Mutating a minibinder against a Nevskiaceae ATP-dependent zinc protease

The target is an ATP-dependent zinc protease from Nevskiaceae, possibly a single domain of it: MVLPALGWREWVSLPGLGIRQIKAKVDTGARTSAIHAVRIERPSPKRVRFAVRPLQKSTEEIWCEAELIDERWVSDSGGHRELRPVIHTPLILGPHRWQIEVTLTARDNMLFRMLLGRTALEDRYVVDPAASFLMGKRK

The starting design is a 64-residue helical minibinder: MRLTRAEVDRLHERYDYLEDKEPKQGYITAEEDRELAAVTNTLEAAMSELGLGSKEELAAWYHR

Computed backbone of the complex, before any changes:
Amino acid sequence: MVLPALGWREWVSLPGLGIRQIKAKVDTGARTSAIHAVRIERPSPKRVRFAVRPLQKSTEEIWCEAELIDERWVSDSGGHRELRPVIHTPLILGPHRWQIEVTLTARDNMLFRMLLGRTALEDRYVVDPAASFLMGKRK
Amino acid sequence: MRLTRAEVDRLHERYDYLEDKEPKQGYITAEEDRELAAVTNTLEAAMSELGLGSKEELAAWYHR
Repeated sequence: MVLPALGWREWVSLPGLGIRQIKAKVDTGARTSAIHAVRIERPSPKRVRFAVRPLQKSTEEIWCEAELIDERWVSDSGGHRELRPVIHTPLILGPHRWQIEVTLTARDNMLFRMLLGRTALEDRYVVDPAASFLMGKRK
Repeated sequence: MRLTRAEVDRLHERYDYLEDKEPKQGYITAEEDRELAAVTNTLEAAMSELGLGSKEELAAWYHR
């Protein structure tokens, strides 16, 4: 089986969250994908509401809502532990669409608003560390 | 990680130049893309170690 290649960064869409485009870094050092949320709220035990700033040079915030699937302790690259909400949501990357598991982080220490971890990529892609946007340019 | 002020300043310049190159010029070489990946990782590690949330905060920390 021949797997398509991703660059180390790609544009993706998160249609279940109303995000038409967000730049994601491929992070094979992380098991689970992550989205940086500028604010995170729990309107009920099974729901999480959060704000994302998907474009790095814009202050536009998009409010999203999703079912809370789990809460998980996650260590960041600096060794700090954070209890993160976990959601499932469809991802569109090039011509492909599938459900991914994503943690929500309030810690603002990422240059990218989204990271794609191994569970999103396993058995679907290989990664070319010297290429970008192999699945398409920003729309 | 212990970066100097000058090193952080150069990393910011390289990041801004390289990150915008594909949208502005239509391509980026494999070597340039590799450099951007390395610069991104270095800046993120420094931000994480200092508990800072942006390149702008990192620059301010080094210029304080």

The site on the target combines the strand residues Arg9, Lys23 and Lys25 with several loops. One side presents Trp8 and the stretch from Pro129 to Phe133. The other presents Asp108 to Phe112, including the greasy Leu111, with Ser77 and Lys57 also within the binder's reach. The binder lays its second helix across this surface, while its first and third helices add contacts from the flanks.

Nothing here is measured: the structures are computed, and every effect on binding reflects how a predictive model rates the interface. Each variant is made from, and compared with, the best design so far, called the current lead.

The first variant changes aspartate 33 to tyrosine. In the binder's second helix, Asp33 hydrogen-bonds to the target's Trp8 and Ser132 and to the backbone of Ala131 and Ser132. The mutation is predicted to impair binding severely. No reliable complex emerges, so there are no new contacts to read. A small carboxylate can accept hydrogen bonds from several directions at close range, which a long aromatic side chain probably cannot reproduce.

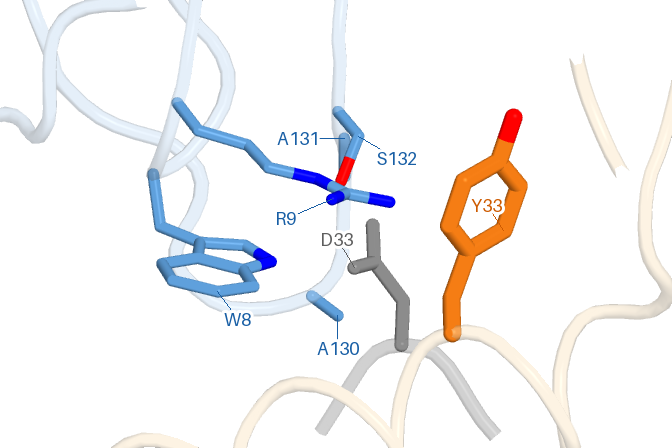
Aspartate 33 to tyrosine, with the old side chain gray, the new one orange, and the target's Trp8, Arg9 and Ala130 to Ser132 blue. In every panel, a dashed line is a polar contact in that particular model; a bond that most other predictions lack is treated as absent in the text.

Next come glutamate 22 to phenylalanine and asparagine 41 to aspartate. Glu22, in the first helix, lies against the target's Phe133, and Asn41, in the second, hydrogen-bonds to the target's Lys25. The modelled interface improves, and this variant becomes the current lead. Phe22 now meets Phe133 with a ring of its own, Asp41 forms a salt bridge with Lys25, and the binder's Ser48 settles against the target's Asn109. Both substitutions match their partners chemically, though their contributions cannot be separated.

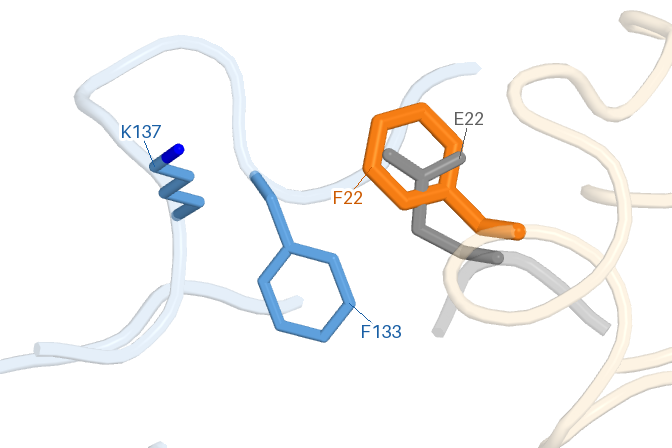
Glutamate 22 to phenylalanine, shown with the target's Phe133 and Lys137.

Serine 48 to threonine alters a residue late in the second helix that hydrogen-bonds to and rests on the target's Asn109. Predicted binding is essentially unchanged, and the lead stays. Thr48 gives up Asn109 and only grazes the target's Ser77 and Gly78, suggesting that the hydrogen bond is worth little.

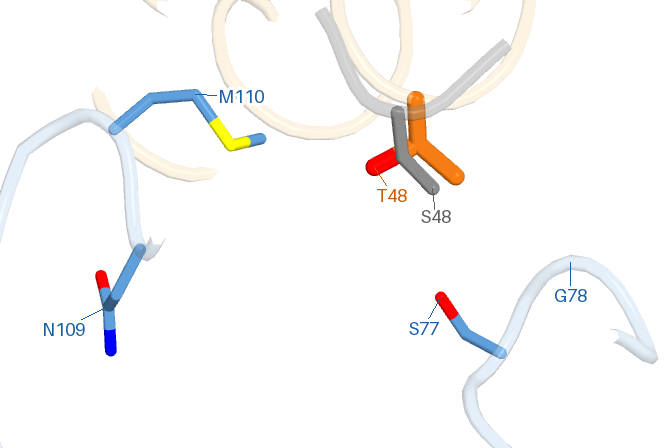
Serine 48 to threonine, with the target's Ser77, Gly78, Asn109 and Met110.

Another variant combines leucine 36 to valine, alanine 37 to tryptophan and glycine 51 to histidine. Leu36 and Ala37 both sit against the target's Trp8, while Gly51, in the loop after the second helix, brushes the target's Asp108. The modelled interface deteriorates sharply, leaving no dependable binding arrangement. Tryptophan may be too large for the space alanine fills, but either of the other mutations could also be responsible.

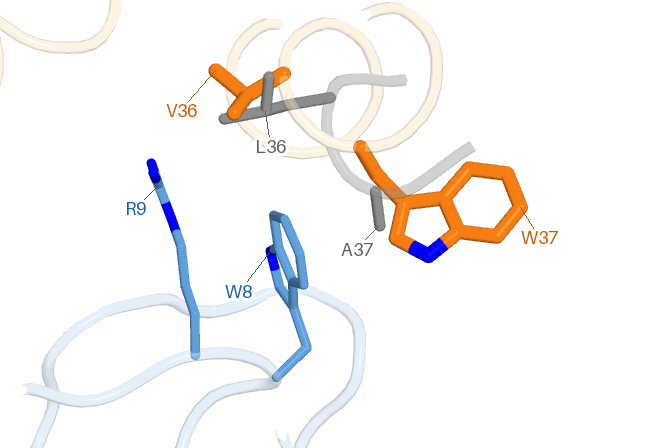
Leucine 36 to valine and alanine 37 to tryptophan, beside the target's Trp8 and Arg9.

Aspartate 33 to tyrosine is then paired with leucine 36 to isoleucine. Both original residues touch the target's Trp8, and Asp33 also engages its Ala130 to Ser132 loop. The pair is predicted to impair binding greatly, and the binder cannot be placed with certainty. Tyr33 did as much alone in the starting design, so this says little about isoleucine.

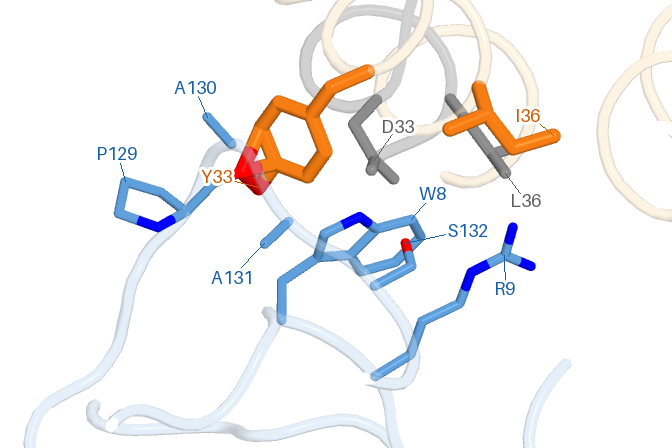
Aspartate 33 to tyrosine and leucine 36 to isoleucine, with the target's Trp8, Arg9 and Pro129 to Ser132.

The next mutations are leucine 43 to methionine, glutamate 44 to arginine and serine 54 to arginine. Leu43 touches the target's Leu111. Glu44 forms a salt bridge with the target's Lys25, lies against Met110 and Leu111, and hydrogen-bonds to the Leu111 backbone. Ser54, in the binder's loop, skims the target's Asp108. Here the modelled interface deteriorates badly, with no trustworthy pose. Arg44 would put positive charge beside Lys25, a plausible cause that this combination does not isolate.

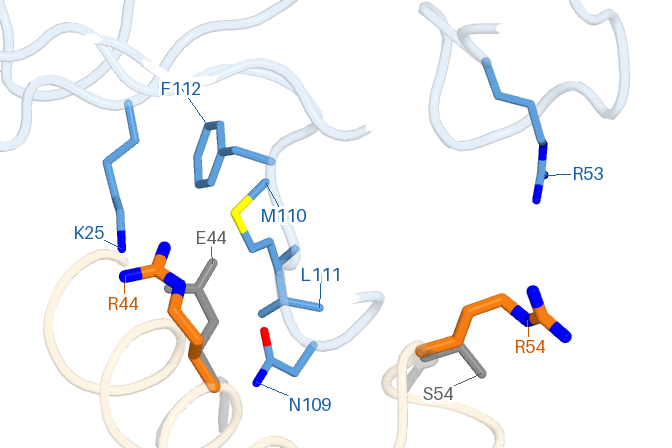
Glutamate 44 to arginine and serine 54 to arginine, overlaid on the earlier design's pose, with target residues including Lys25 and Asn109 to Phe112.

Alanine 37 to proline comes with glycine 51 to phenylalanine. Ala37 rests on the target's Trp8, and Gly51 lies at the edge of its Asp108. This variant is predicted to impair binding heavily and yields no credible complex. Either change could disturb the binder's own fold: proline lacks the backbone hydrogen a helix needs, and loop glycines often adopt angles that other residues resist.

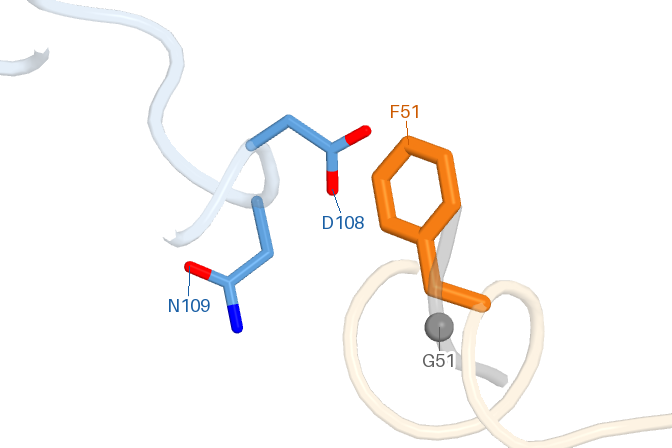
Glycine 51 to phenylalanine, superimposed on the earlier design's pose, near the target's Asp108 and Asn109.

Leucine 18 to tyrosine and glycine 51 to arginine replace residues with only glancing contacts, Leu18 of the first helix with the target's Arg9 and Gly51 with its Asp108. The modelled interface deteriorates drastically, and the binder's position becomes uncertain. Such faint contacts do not explain the loss. Every variant replacing Gly51 has fared this way, hinting that the loop needs glycine, although each carries other mutations too.

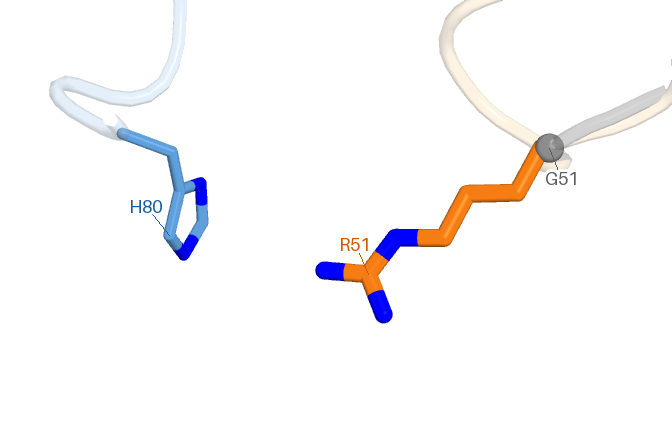
Glycine 51 to arginine, laid onto the earlier design's pose, with the target's His80.

Threonine 40 to methionine changes the middle of the second helix, where Thr40 nestles among the target's Trp8, Leu111 and Phe112. On its own, this mutation is predicted to impair binding severely. No convincing pose remains. Although methionine suits hydrophobic neighbours, it is probably too long for this space and may hold the helix off the surface.

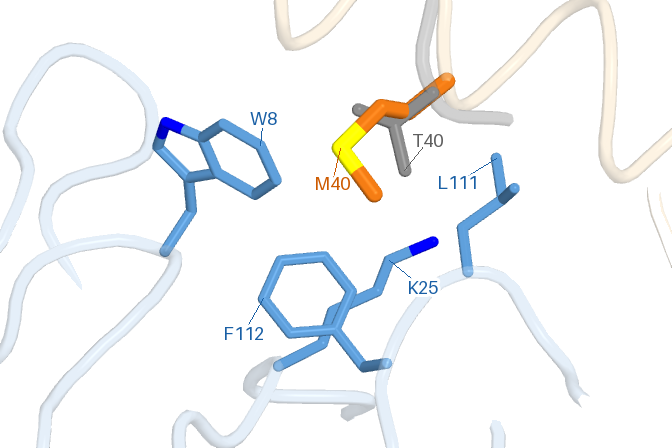
Threonine 40 to methionine among the target's Trp8, Lys25, Leu111 and Phe112.

Phenylalanine 22 to methionine is tried with aspartate 33 to serine. Phe22 leans on the target's Phe133, and Asp33 hydrogen-bonds to its Trp8 and Ser132. The modelled interface deteriorates, less steeply than with Thr40 replaced, though again without a reliable pose. Serine may be too short to stand in for the carboxylate, and losing the aromatic pairing may also matter.

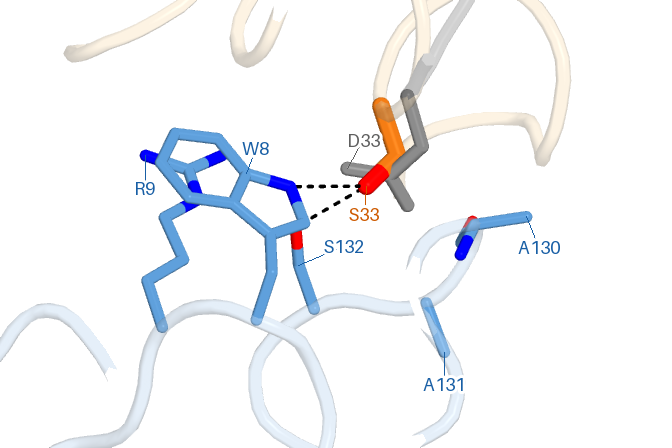
Aspartate 33 to serine, with the target's Trp8, Arg9 and Ala130 to Ser132.

Aspartate 33 to tyrosine appears again, now with glycine 53 to lysine. Asp33 holds the target's Trp8 and Ser132, while the loop residue Gly53 makes a backbone-to-backbone hydrogen bond with the target's Asp108. The combination is predicted to impair binding greatly and gives no well-defined complex. Tyr33 is likely explanation enough, so the effect of Lys53 stays unknown.

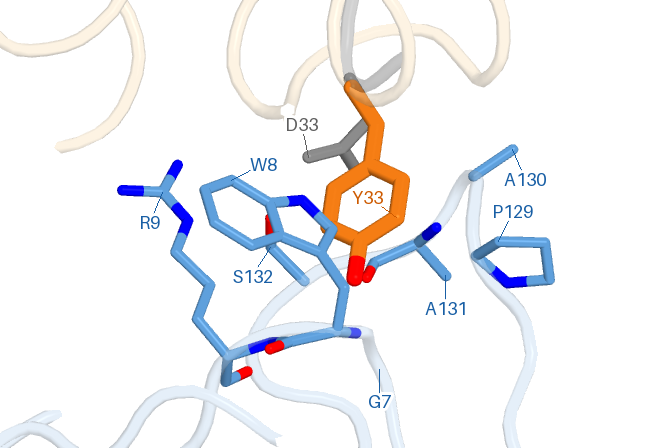
Aspartate 33 to tyrosine, placed on the earlier design's pose, with the target's Gly7 to Arg9 and Pro129 to Ser132.

Tyrosine 27 to glycine affects the loop between the first two helices, where Tyr27 has no persistent contact with the target. The modelled interface improves, and the variant becomes the current lead. Gly27 makes no steady contact either. Elsewhere, the binder's Phe22 gains the target's Ser132, while its Asp20 loses a salt bridge to Lys57 and its Ser48 eases away from Asn109. These shifts do not clearly explain the gain; glycine may simply suit the turn.

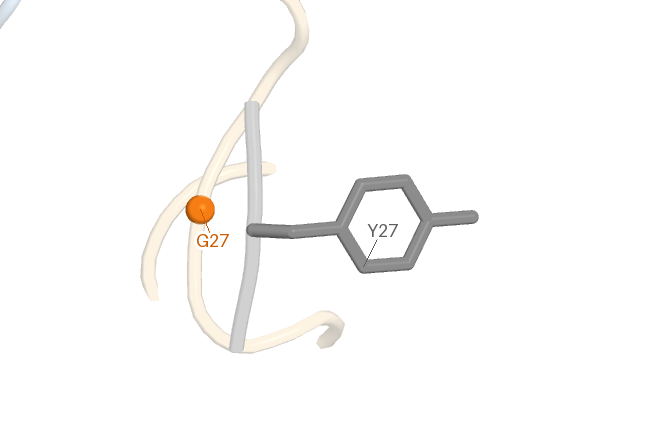
Tyrosine 27 to glycine, with no target residue near enough to draw.

Proline 23 to glutamate and serine 48 to alanine follow. Pro23, in the first helix, has no regular target partner, and Ser48 still hydrogen-bonds to the target's Asn109. Together they are predicted to improve binding, and both pass into the current lead. Glu23 just reaches the target's Lys57, and Ala48 only brushes Asn109. Both new residues favor helices more than those they replace, and Glu23 brings a complementary charge. As with threonine, the serine's hydrogen bond seems dispensable.

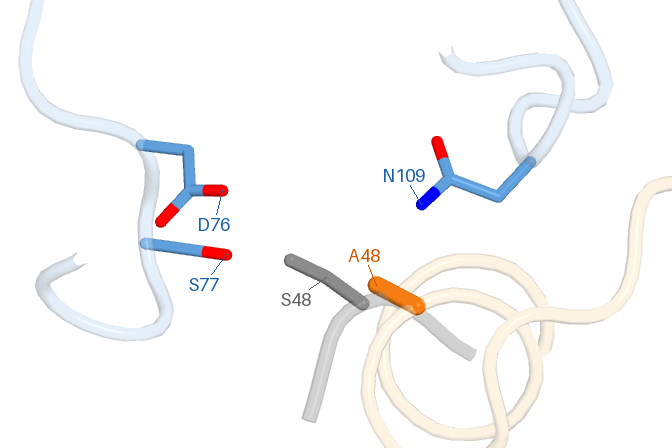
Serine 48 to alanine, near the target's Asp76, Ser77 and Asn109.

Histidine 12 to asparagine changes a first-helix residue with no lasting target contact. The modelled interface holds about level, and the mutation is not kept. Asn12 is equally disengaged, which probably accounts for the indifference.

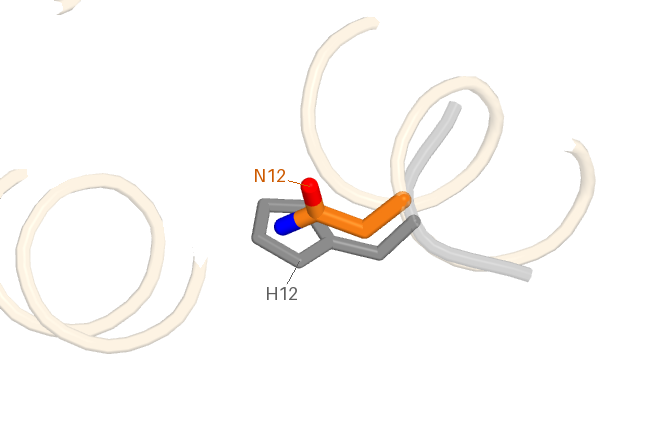
Histidine 12 to asparagine, with no target residue in drawing range.

The following variant carries lysine 24 to aspartate, threonine 40 to valine and glutamate 44 to glutamine. Lys24 has no steady target contact, and Thr40 sits among the target's Trp8, Leu111 and Phe112. Glu44 pairs with the target's Lys25, touches Met110 and Leu111, and hydrogen-bonds to the backbone of Leu111 and Phe112. The set is predicted to impair binding. Asp24 stays uninvolved, and Val40 keeps threonine's neighbours and adds Lys25. Gln44 hydrogen-bonds to Lys25 and Asn109 but leaves Met110 to Phe112. Losing that hold on the loop may be the cost, though no single mutation can be blamed.

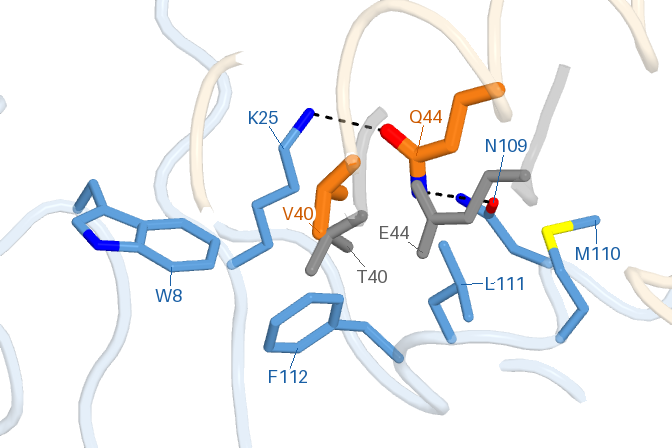
Glutamate 44 to glutamine and threonine 40 to valine, with the target's Trp8, Lys25 and Asn109 to Phe112.

Threonine 29 to serine trims a loop residue that makes no consistent contact with the target. Predicted binding stays much the same, so the lead keeps Thr29. Ser29 also finds no partner, and the binder's Glu44 slips off the target's Met110 at little apparent cost.

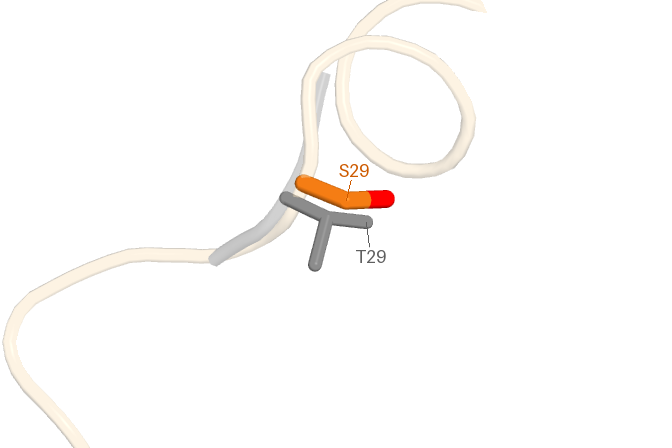
Threonine 29 to serine, with no target residue close enough to show.

Aspartate 33 to asparagine, threonine 40 to phenylalanine and lysine 55 to leucine arrive together. Asp33 hydrogen-bonds to the target's Trp8 and Ser132, Thr40 touches its Trp8, Leu111 and Phe112, and Lys55 of the third helix lies on Leu111. The modelled interface deteriorates sharply. Asn33 keeps the bonds to Trp8 and Ser132, though its backbone partner shifts from Ser132 to Ala130, and Leu55 still touches Leu111. Phe40 retains Trp8 and Phe112 but loses Leu111, as do the binder's Tyr15 and Leu43. Bulk at position 40 may be prying the surfaces apart, consistent with the methionine result, but the lost charge at 33 could contribute.

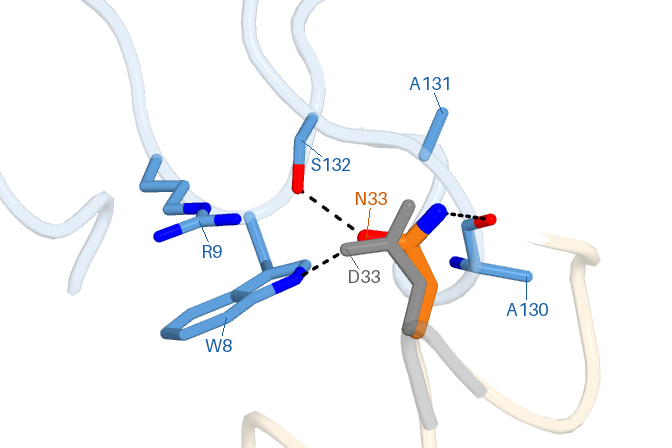
Aspartate 33 to asparagine, with the target's Trp8, Arg9 and Ala130 to Ser132.

Next are arginine 5 to valine, histidine 12 to asparagine and glutamate 44 to leucine. Arg5 and His12 have no steady target partners, whereas Glu44 has its salt bridge to the target's Lys25 and its hold on the Leu111 loop. This variant is predicted to improve binding and becomes the current lead. Val5 and Asn12 remain out of contact, and Leu44 lies against Lys25 and Leu111. The binder's Gly53 gains a backbone hydrogen bond with the target's Met110, Asp33 closes on Ser132, and Thr40 meets Lys25, although Thr40 and Leu43 leave Leu111. Asn12 was neutral alone, so Leu44 is the likeliest contributor, with Val5 not excluded. Leucine can cover Leu111 and the lysine's hydrocarbon stem while Asp41 answers the charge.

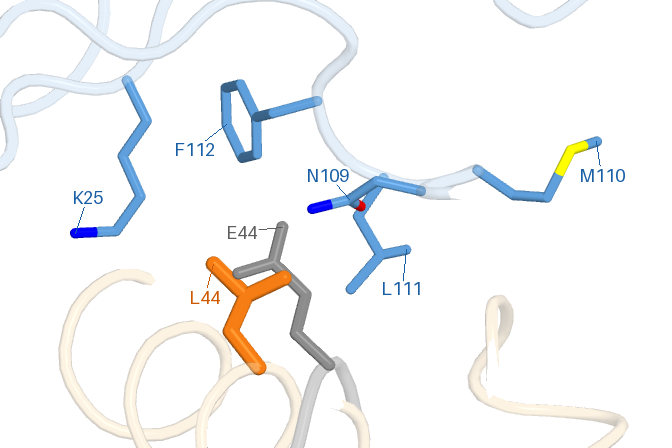
Glutamate 44 to leucine, with the target's Lys25 and Asn109 to Phe112.

Aspartate 33 to glutamate is combined with leucine 44 to alanine. Asp33 is bonded to the target's Trp8 and Ser132, and Leu44 covers its Lys25 and Leu111. The modelled interface deteriorates, and the lead stays. Glu33 preserves aspartate's contacts, but Ala44 only skims the target's Asn109 and Leu111, and the backbone bond from the binder's Gly53 to Met110 disappears. Lost packing at 44 seems the likelier cause, though the longer acid could also introduce strain.

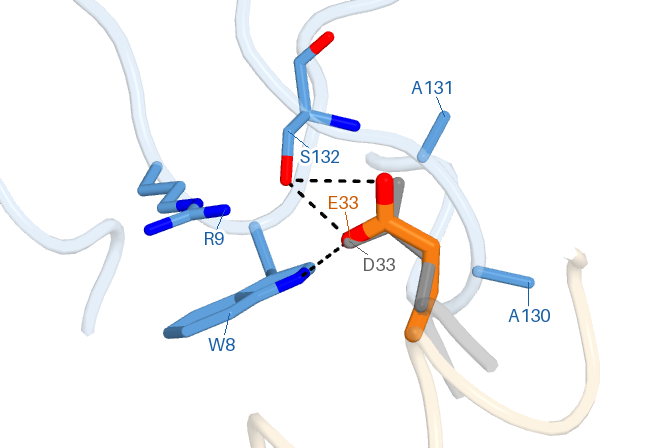
Aspartate 33 to glutamate, with the target's Trp8, Arg9 and Ala130 to Ser132.

The best design overall is the lead that introduced Leu44. It differs from the start at Val5, Asn12, Phe22, Glu23, Gly27, Asp41, Leu44 and Ala48, and its modelled interface is both convincing and greatly improved.

Its sequence is: MRLTVAEVDRLNERYDYLEDKFEKQGGITAEEDRELAAVTDTLLAAMAELGLGSKEELAAWYHR

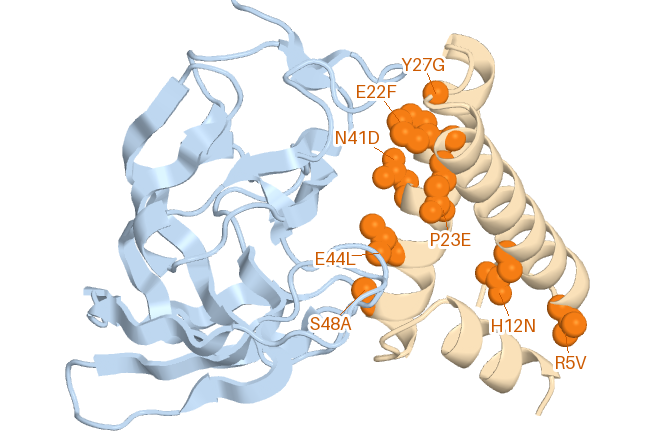
The whole final complex, with the target pale blue, the binder pale orange, and side chains that differ from the start as orange spheres.

For this target, the predictions favor a helix anchored by aspartate at binder position 33, hydrogen-bonding to the target's Trp8 and Ser132. The binder's Leu36 and Ala37 cover Trp8, and position 40 wants a compact side chain such as threonine. Around the target's Leu111, the favored arrangement is leucine at 44, supported by the binder's Tyr15, Met47 and Lys55, with Gly53 and Ser54 against the target's Met110. Phenylalanine at 22 suits the target's Phe133. Acids face the target's basic residues: in the final model, Asp41 forms a salt bridge with Lys25, Glu23 with Lys57, and Glu19 with Arg9. Position 48 appears to need no hydrogen bond.

The clearest things the predictions disfavor are tyrosine at 33 and methionine at 40, each damaging alone. With less certainty, because these mutations came in combinations, they also argue against other replacements of Asp33, phenylalanine at 40, tryptophan or proline at 37, arginine, glutamine or alanine at 44, and any side chain in place of Gly51.